# Minibinder interactions with liver fatty acid-binding protein

The target is liver fatty acid-binding protein from Sauria.

Target sequence: MSFNGKFELQSHENFEPFMKALGLSEELIEKGKDIKSISDIVQNGKKFKVTVTTGSKVLTNEFTIGEEAMLESPTGEKVKAVVQMEGDNKLVTNLNKIKSITEINGDIVTNIMTLGDISYTRISKRIR

Starting binder sequence: SEEEYEKLYEILQRFAMALFFIMTMIEYNDDYEELIRELRRTKSRLERFRRELEKKDPSNKEIQILKAEFEYLLGIADELIEKVREKMNQ

Folding the sequences together gives this model.
């Protein structure tokens, strides 16, 4: 299964409850629903280069499946992590206390992030 | 206990995620007064947690690490407040 492509964030699941659990105000959370994000994934065998553009911010992570890499967490912190592949379409890693599962099915990429007893899902679609 | 310290690390991560989200919103949201209010609330909560950590065993290595991480996040909150103030004055 190839993760190659550009994917645009379409929707979230459980975003508001997750962000409320972080202590953020409903007003700011509502504005956060308007954030635009493009993910550009380049996969060559076990090697990945993932570039996420959010507004003016560009973040690039590079890793090889099964090998330790320095990855930027959703906390903004760079952490040592190992990305594993389950089956041929699922990337699994722990970014410190945050578990990240990224799964591709056709033109749809989902990412589930879990911290303790709270989690949310980002759903992105391959763009033309 | 190990479980207690794991829970404290999770709480630390929640604060870090909140600050990172607010930082992202500086680039995306021009209601700077709202951002300052959010940052001040988050800083206040961090300070209360730091004070709770100070009640814990000061010789415990994991408590020392947690204290340092909360101090770092307090610094990030201050830095973000100043960043928003700079944007307000442009």
């Amino acid at each position: 299964m190839s993760f190659n492509g550009k994917f645009e964030l379409q929707s979230h699941e459980n975003f508001e409850p997750f962000m409320k659990a972080l202590g953020l105000s409903e007003e700011l959370i509502e504005k956060g629903k308007d954030i635009k994000s493009i993910s550009d994934i380049v996969q060559n065998g076990k090697k990945f280069k993932v570039t996420v553009t959010t507004g003016s911010k560009v973040l690039t992570n590079e890793f090889t499946i099964g090998e330790e890499a320095m990855l930027e967490s959703p906390t903004g912190e760079k952490v040592k992590a190992v990305v594993q592949m389950e089956g041929d379409n699922k990337l699994v890693t722990n970014l410190n206390k945050i578990k990240s599962i990224t799964e591709i099915n056709g033109d749809i990429v989902t990412n589930i992030m879990t911290l303790g007893d709270i989690s949310y899902t980002r759903i992105s679609k391959r763009i033309r | 206990s190990e479980e207690e310290y794991e829970k404290l690390y999770e709480i630390l991560q929640r604060f870090a995620m909140a600050l990172f989200f607010i930082m992202t919103m500086i680039e995306y949201n021009d209601d700077y007064e709202e951002l300052i209010r959010e940052l001040r609330r988050t800083k206040s909560r961090l300070e209360r947690f730091r004070r709770e950590l100070e009640k814990k065993d000061p010789s415990n290595k994991e408590i020392q690490i947690l204290k340092a991480e909360f101090e770092y996040l307090l610094g990030i909150a201050d830095e973000l407040i100043e960043k928003v103030r700079e944007k307000m004055n442009q």

All structures and changes in binding described here are computational predictions, unconfirmed by measurement.

## Helix 2 and its neighbours

The first candidate combines R14Q and Y28W in binder helix 1 with E38L and R41Q in helix 2. Their predicted effect is to reduce binding sharply. In the starting design, R14 forms a salt bridge with target D117, while Y28, E38 and R41 hydrogen-bond to target K36, S25 and G23, respectively. The variant has no reliable pose, so no single replacement can be blamed.

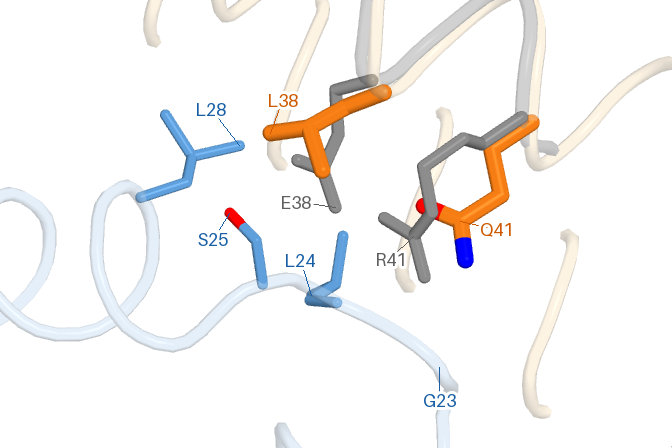
E38L and R41Q, laid onto the earlier pose near target G23, L24, S25 and L28, with old side chains gray, new ones orange and target residues blue. Throughout, dashed lines are the polar contacts of just the one model drawn; the text goes by what most predictions agree on, which may be fewer bonds.

With L35I in helix 2, predicted affinity is about that of the incumbent, the best design so far. Leucine rests against target L28, whereas isoleucine finds no lasting partner, suggesting that this contact contributes little. The starting design stays.

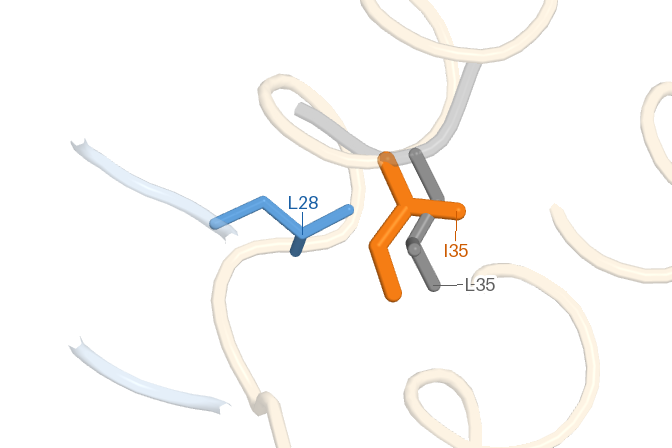
L35I beside target L28.

The E38N variant, also in helix 2, is a stronger predicted binder than the incumbent. Asparagine keeps glutamate's hydrogen bonds to target S25 and its packing on L28, but leaves L24. Binder N29 also reaches target L28, and binder E34 gains a hydrogen bond to S25. A shorter, neutral amide may let this region settle more closely while preserving its polar contacts. E38N is carried forward.

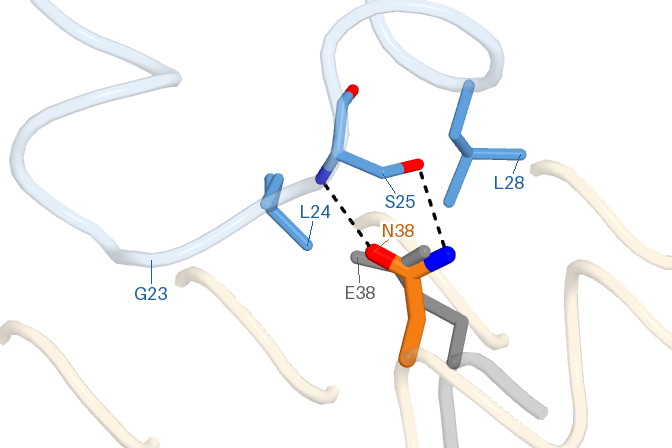
E38N with target G23, L24, S25 and L28.

## Helix 1 and the following loop

What R14L does in the model is greatly reduce binding. This helix 1 arginine lies against target L22, L115 and I118 and pairs with D117; leucine keeps only L115. Arginine's long aliphatic stem and charged tip probably suit a hydrophobic patch with an acidic edge, which leucine cannot span.

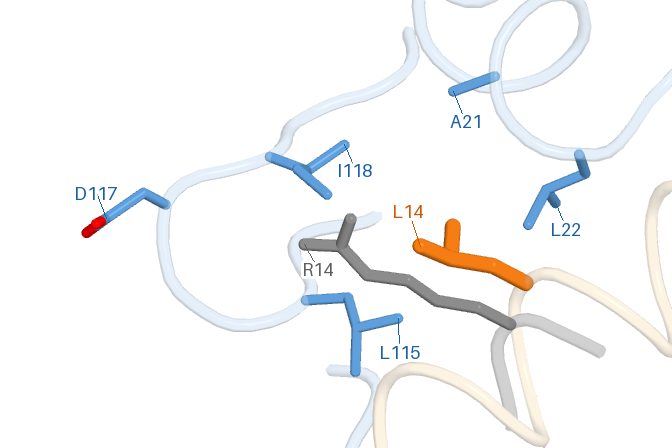
R14L among target L22, L115, D117 and I118.

With R14I, F20T and E27S in helix 1 and N29L in the loop, predicted affinity is far below the incumbent's. I14 retains only target L22, and T20 keeps only P74 of the target K57 and P74–G76 surface that phenylalanine covered. S27 and L29 lose hydrogen bonds to target S56 and K31, respectively. The change at position 14 echoes R14L, although any of these losses may contribute.

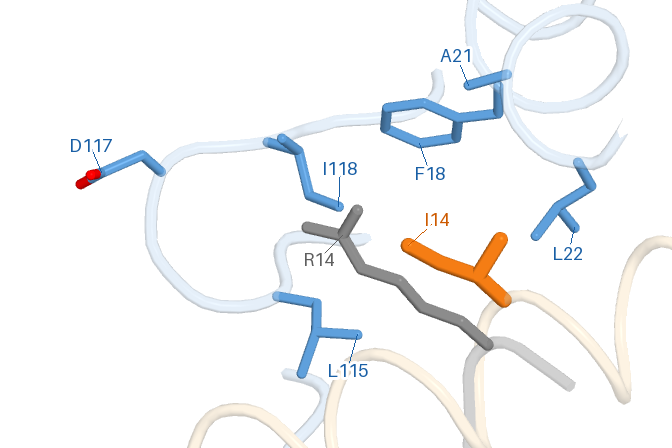
R14I near target F18, L22, L115, D117 and I118.

The candidate carrying Q13N and F21L in helix 1, N29D in the loop and E34R in helix 2 is a much weaker predicted binder. No dependable pose emerges. In the incumbent, F21 fills a hydrophobic site formed by target F15, M19, L24, L28 and G32. Leucine may underfill it, but the other replacements also alter contacts, at target N96, K97, K31 and S25.

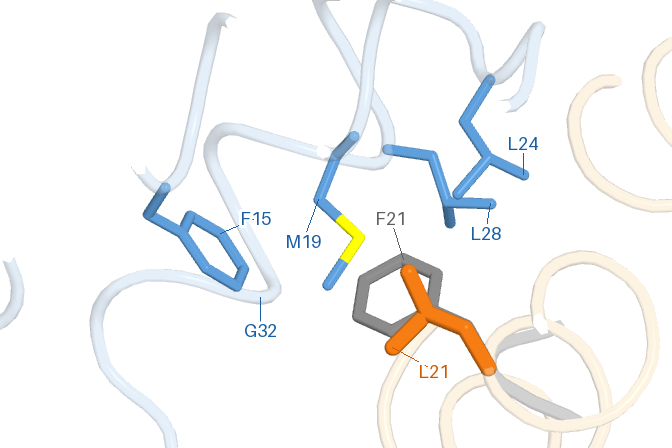
F21L, laid onto the earlier pose among target F15, M19, L24, L28 and G32.

Together, F20L, E27R and Y28R in helix 1 and R41F in helix 2 are predicted to reduce binding heavily. The binder shifts, moving position 20 from the target's P74 loop to L115, S119 and Y120. R27 loses the hydrogen bonds to target S56, R28 approaches the like charge of target R122, and F41 packs on target G23 without arginine's hydrogen bond. The added positive charge may be poorly accommodated, though its effect is not isolated.

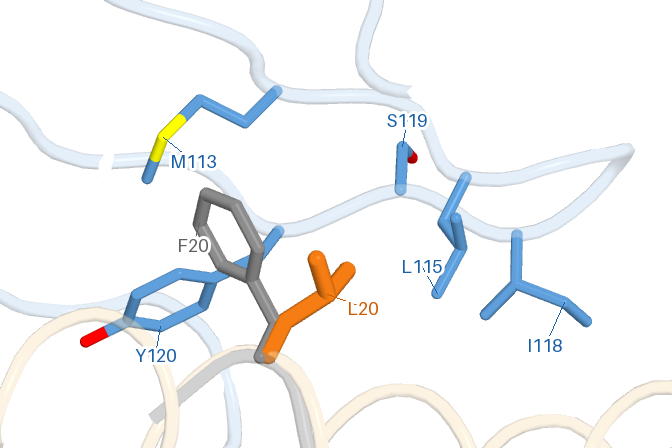
F20L near target L115, S119 and Y120, with the old binder laid onto the new pose.

Predicted affinity with I22A in helix 1 is far lower than the incumbent's. Isoleucine contacts only target L24, yet the alanine variant cannot be placed with confidence. The larger hydrophobic side chain may seal this part of the interface or support the binder's own fold.

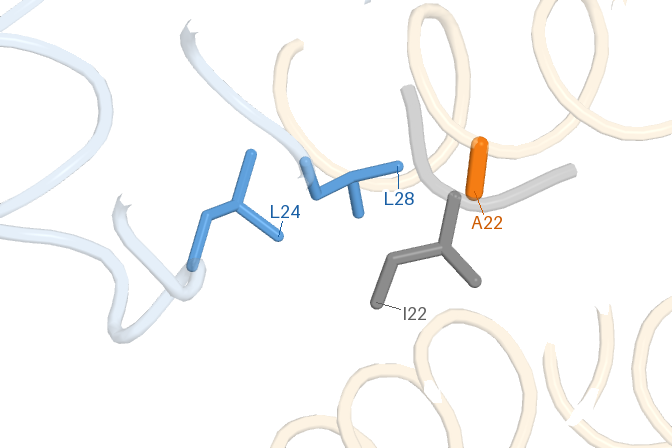
I22A beside target L24 and L28.

The variant with R14L, A18F and Y28P in helix 1 and N29E in the loop is a far weaker binder in the model. It has no credible pose. R14L is already unfavourable alone. In addition, phenylalanine may crowd target L24 where alanine fits, proline may distort the helix end that contacts target I35 and G55, and glutamate alters the hydrogen-bonding partner of target K31.

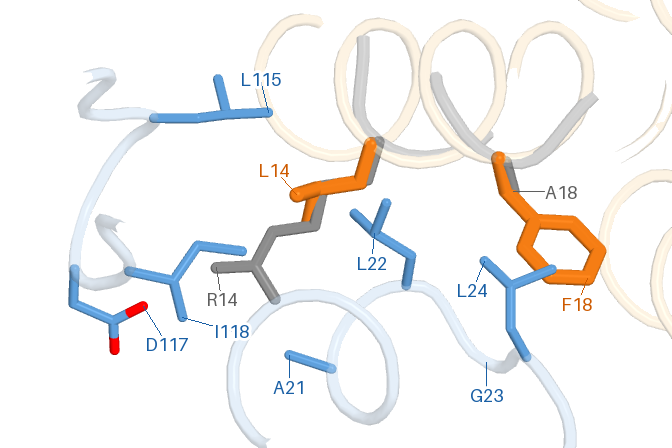
R14L and A18F, laid onto the earlier pose near target L22, L24, L115 and D117.

The predicted effect of E6Y, Q13L, A16L and E27H, all in helix 1, is a large loss of binding. They remove the acid that pairs with target K97, the amide beside N96, the small side chain against T75 and the carboxylate near S56. Lost polar contacts and added bulk are both plausible causes, but the pose is too uncertain to distinguish them.

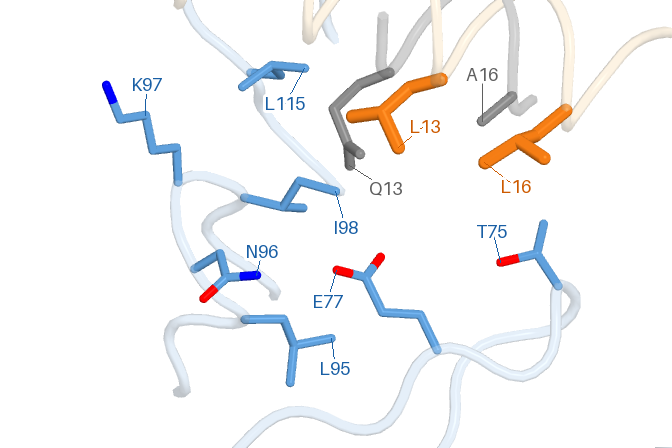
Q13L and A16L near target T75, N96, K97, I98 and L115.

## The edges of the interface

With E6D and F20Q in helix 1, E34L in helix 2 and E69R in helix 3, predicted affinity is higher than the incumbent's. D6 preserves the salt bridge to target K97, and Q20 covers a smaller area, at target P74 and T75. E34 sat close to the like charge of target E27; leucine gives up its hydrogen bond to S25 but packs against target E27, L28 and K31. R69 adds a hydrogen bond to target N96 where glutamate had no stable contact.

Relieved repulsion and new contacts could explain the gain, but no replacement can be credited alone. All four are carried forward, and in this new incumbent binder R14 no longer pairs with target D117.

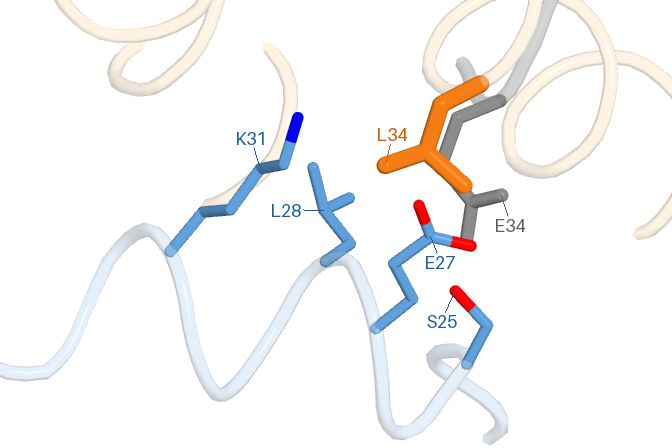
E34L with target S25, E27, L28 and K31.

The Q13S variant in helix 1 is about equal to the incumbent in predicted binding. Serine keeps the contacts with target I98 and L115 and trades packing on N96 for a hydrogen bond to the K97 backbone. The exchange appears even, and Q13 stays.

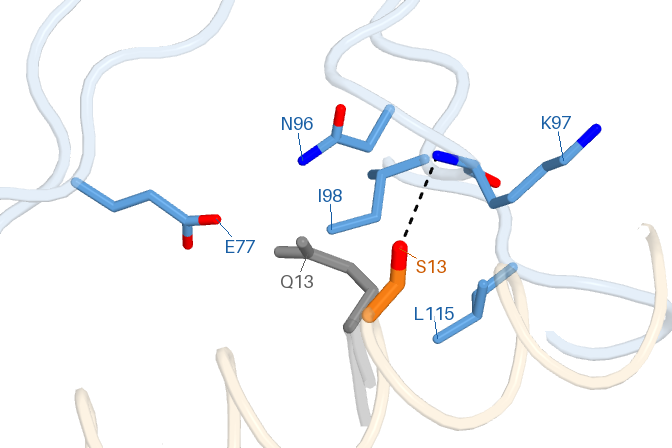
Q13S near target N96, K97, I98 and L115.

Combining E10V, R14K and E27P in helix 1 with R45G in helix 2 is expected to leave binding much as it was. V10 adds packing on target K97, and K14 preserves arginine's charge and its contacts with target L22 and L115. P27 loses the hydrogen bonds to target S56, while G45 removes a side chain that only grazed the target. Those hydrogen bonds seem dispensable or compensated. The incumbent stays.

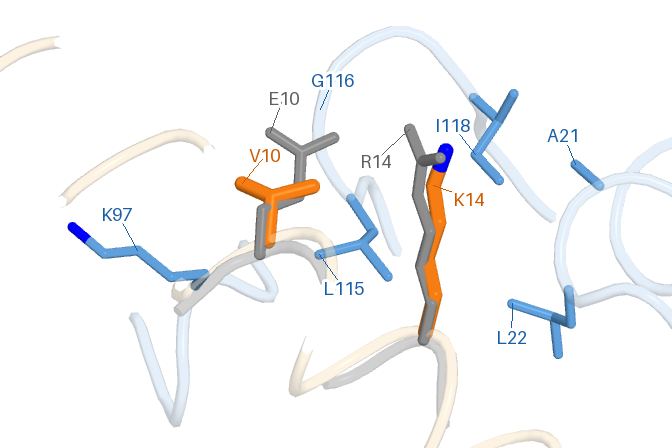
R14K and E10V near target L22, K97 and L115.

With D6G, E10I and Y28F in helix 1 and L35D in helix 2, computed affinity is essentially unchanged. G6 loses the salt bridge to target K97, while I10 gains packing on that lysine. F28 keeps target I35 and adds T54 but loses the hydrogen bond to G55, and D35 largely withdraws from target L28. Gains may offset losses, or these contacts may matter little. None is adopted.

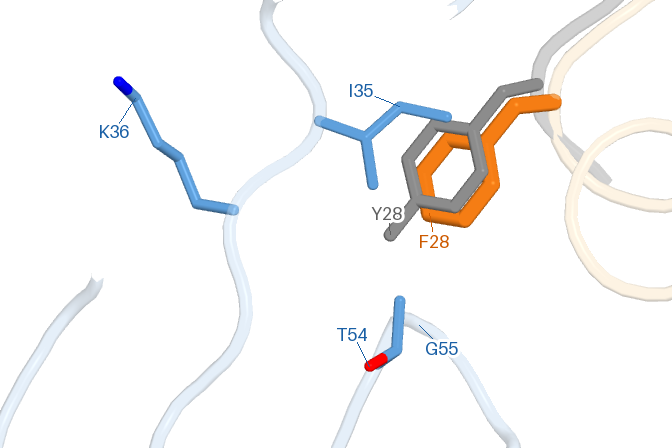
Y28F with target I35, K36, T54 and G55.

The candidate with E10D and R14H in helix 1, L34A in helix 2 and I76F in helix 3 is a weaker predicted binder. D10 trades target L115 for a salt bridge to K97. H14 still touches target L22 and L115 but is mostly uncharged. A34 loses most of leucine's packing on target E27, L28 and K31, and F76 leaves target T75. The new salt bridge apparently cannot offset the other changes.

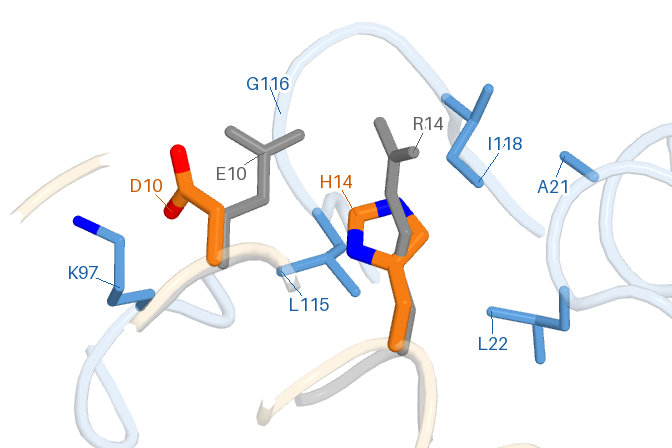
R14H and E10D near target L22, K97 and L115.

## Contacts with the target's loops

What Y28E does at the end of helix 1 is leave predicted binding about as it was. Glutamate still packs on target I35 and G55, and the backbone hydrogen bond moves from target G55 to S56, which binder E27 releases. An aromatic ring therefore seems unnecessary, though Y28 stays.

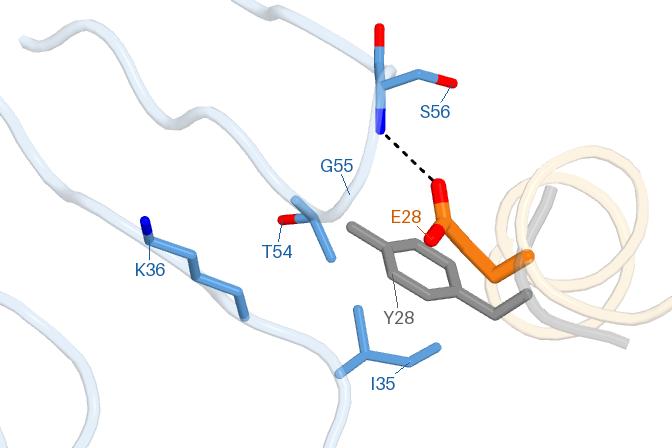
Y28E with target I35, G55 and S56.

Predicted affinity with I76V in helix 3 is about the same as the incumbent's. Both branched side chains rest on target T75, so the extra carbon probably adds little. I76 stays.

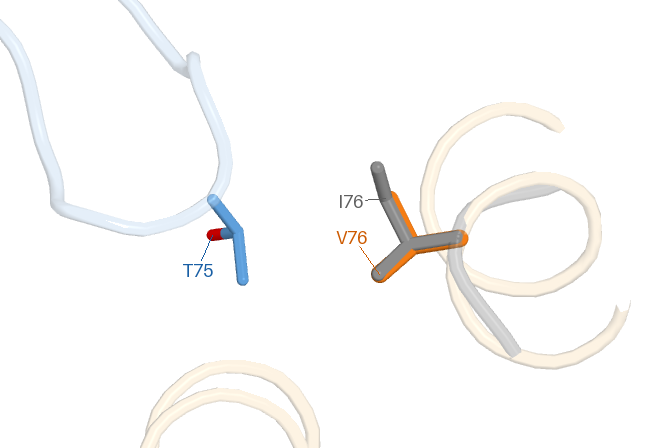
I76V beside target T75.

The variant with Y9K, Q13S and M17L in helix 1 and N60D in a loop is modelled to bind much like the incumbent. K9 still packs on target K97, and S13 hydrogen-bonds to the target N96 backbone. L17 preserves methionine's hydrophobic contacts with target F18, L22 and I98, while position 60 remains outside the interface. Similar coverage plausibly explains the result, and the incumbent stays.

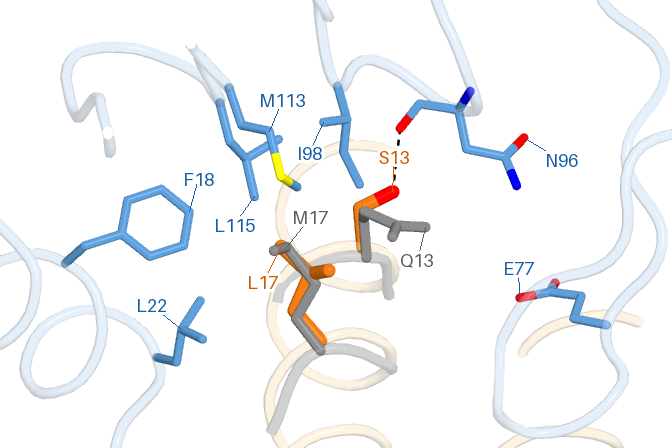
M17L and Q13S near target F18, L22, N96, I98 and L115.

## The whole interface

The best design carries E6D, F20Q, E34L, E38N and E69R. It is predicted to bind more strongly than the starting design, with a confidently modelled interface.

Final binder sequence: SEEEYDKLYEILQRFAMALQFIMTMIEYNDDYELLIRNLRRTKSRLERFRRELEKKDPSNKEIQILKARFEYLLGIADELIEKVREKMNQ

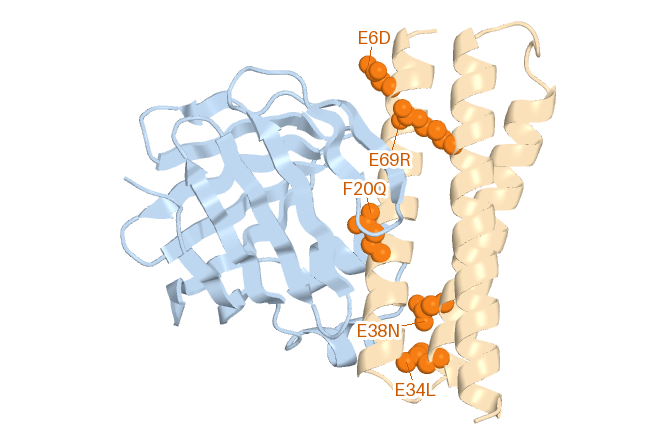
The final complex, with the target pale blue, the binder pale orange and side chains that differ from the start as orange spheres.

The predictions favor a hydrophobic face on binder helix 1, with M17, A18, F21, I22 and M25 against the target's helices and L24 loop. Leucine appears acceptable at 17. Position 14 favors a long, positively charged side chain over target L22 and L115: arginine, or lysine in the combination tried.

On helix 2, the predictions favor asparagine at 38, hydrogen-bonded to target S25. Leucine at 34 and arginine at 69 also fit well, although their support comes from a combined change. Binder positions 13, 28, 35 and 76 tolerate selected alternatives.

The clearest changes to avoid are leucine at 14 and alanine at 22. Shrinking F21 or enlarging A18 is also suspect, but each was examined only alongside other replacements.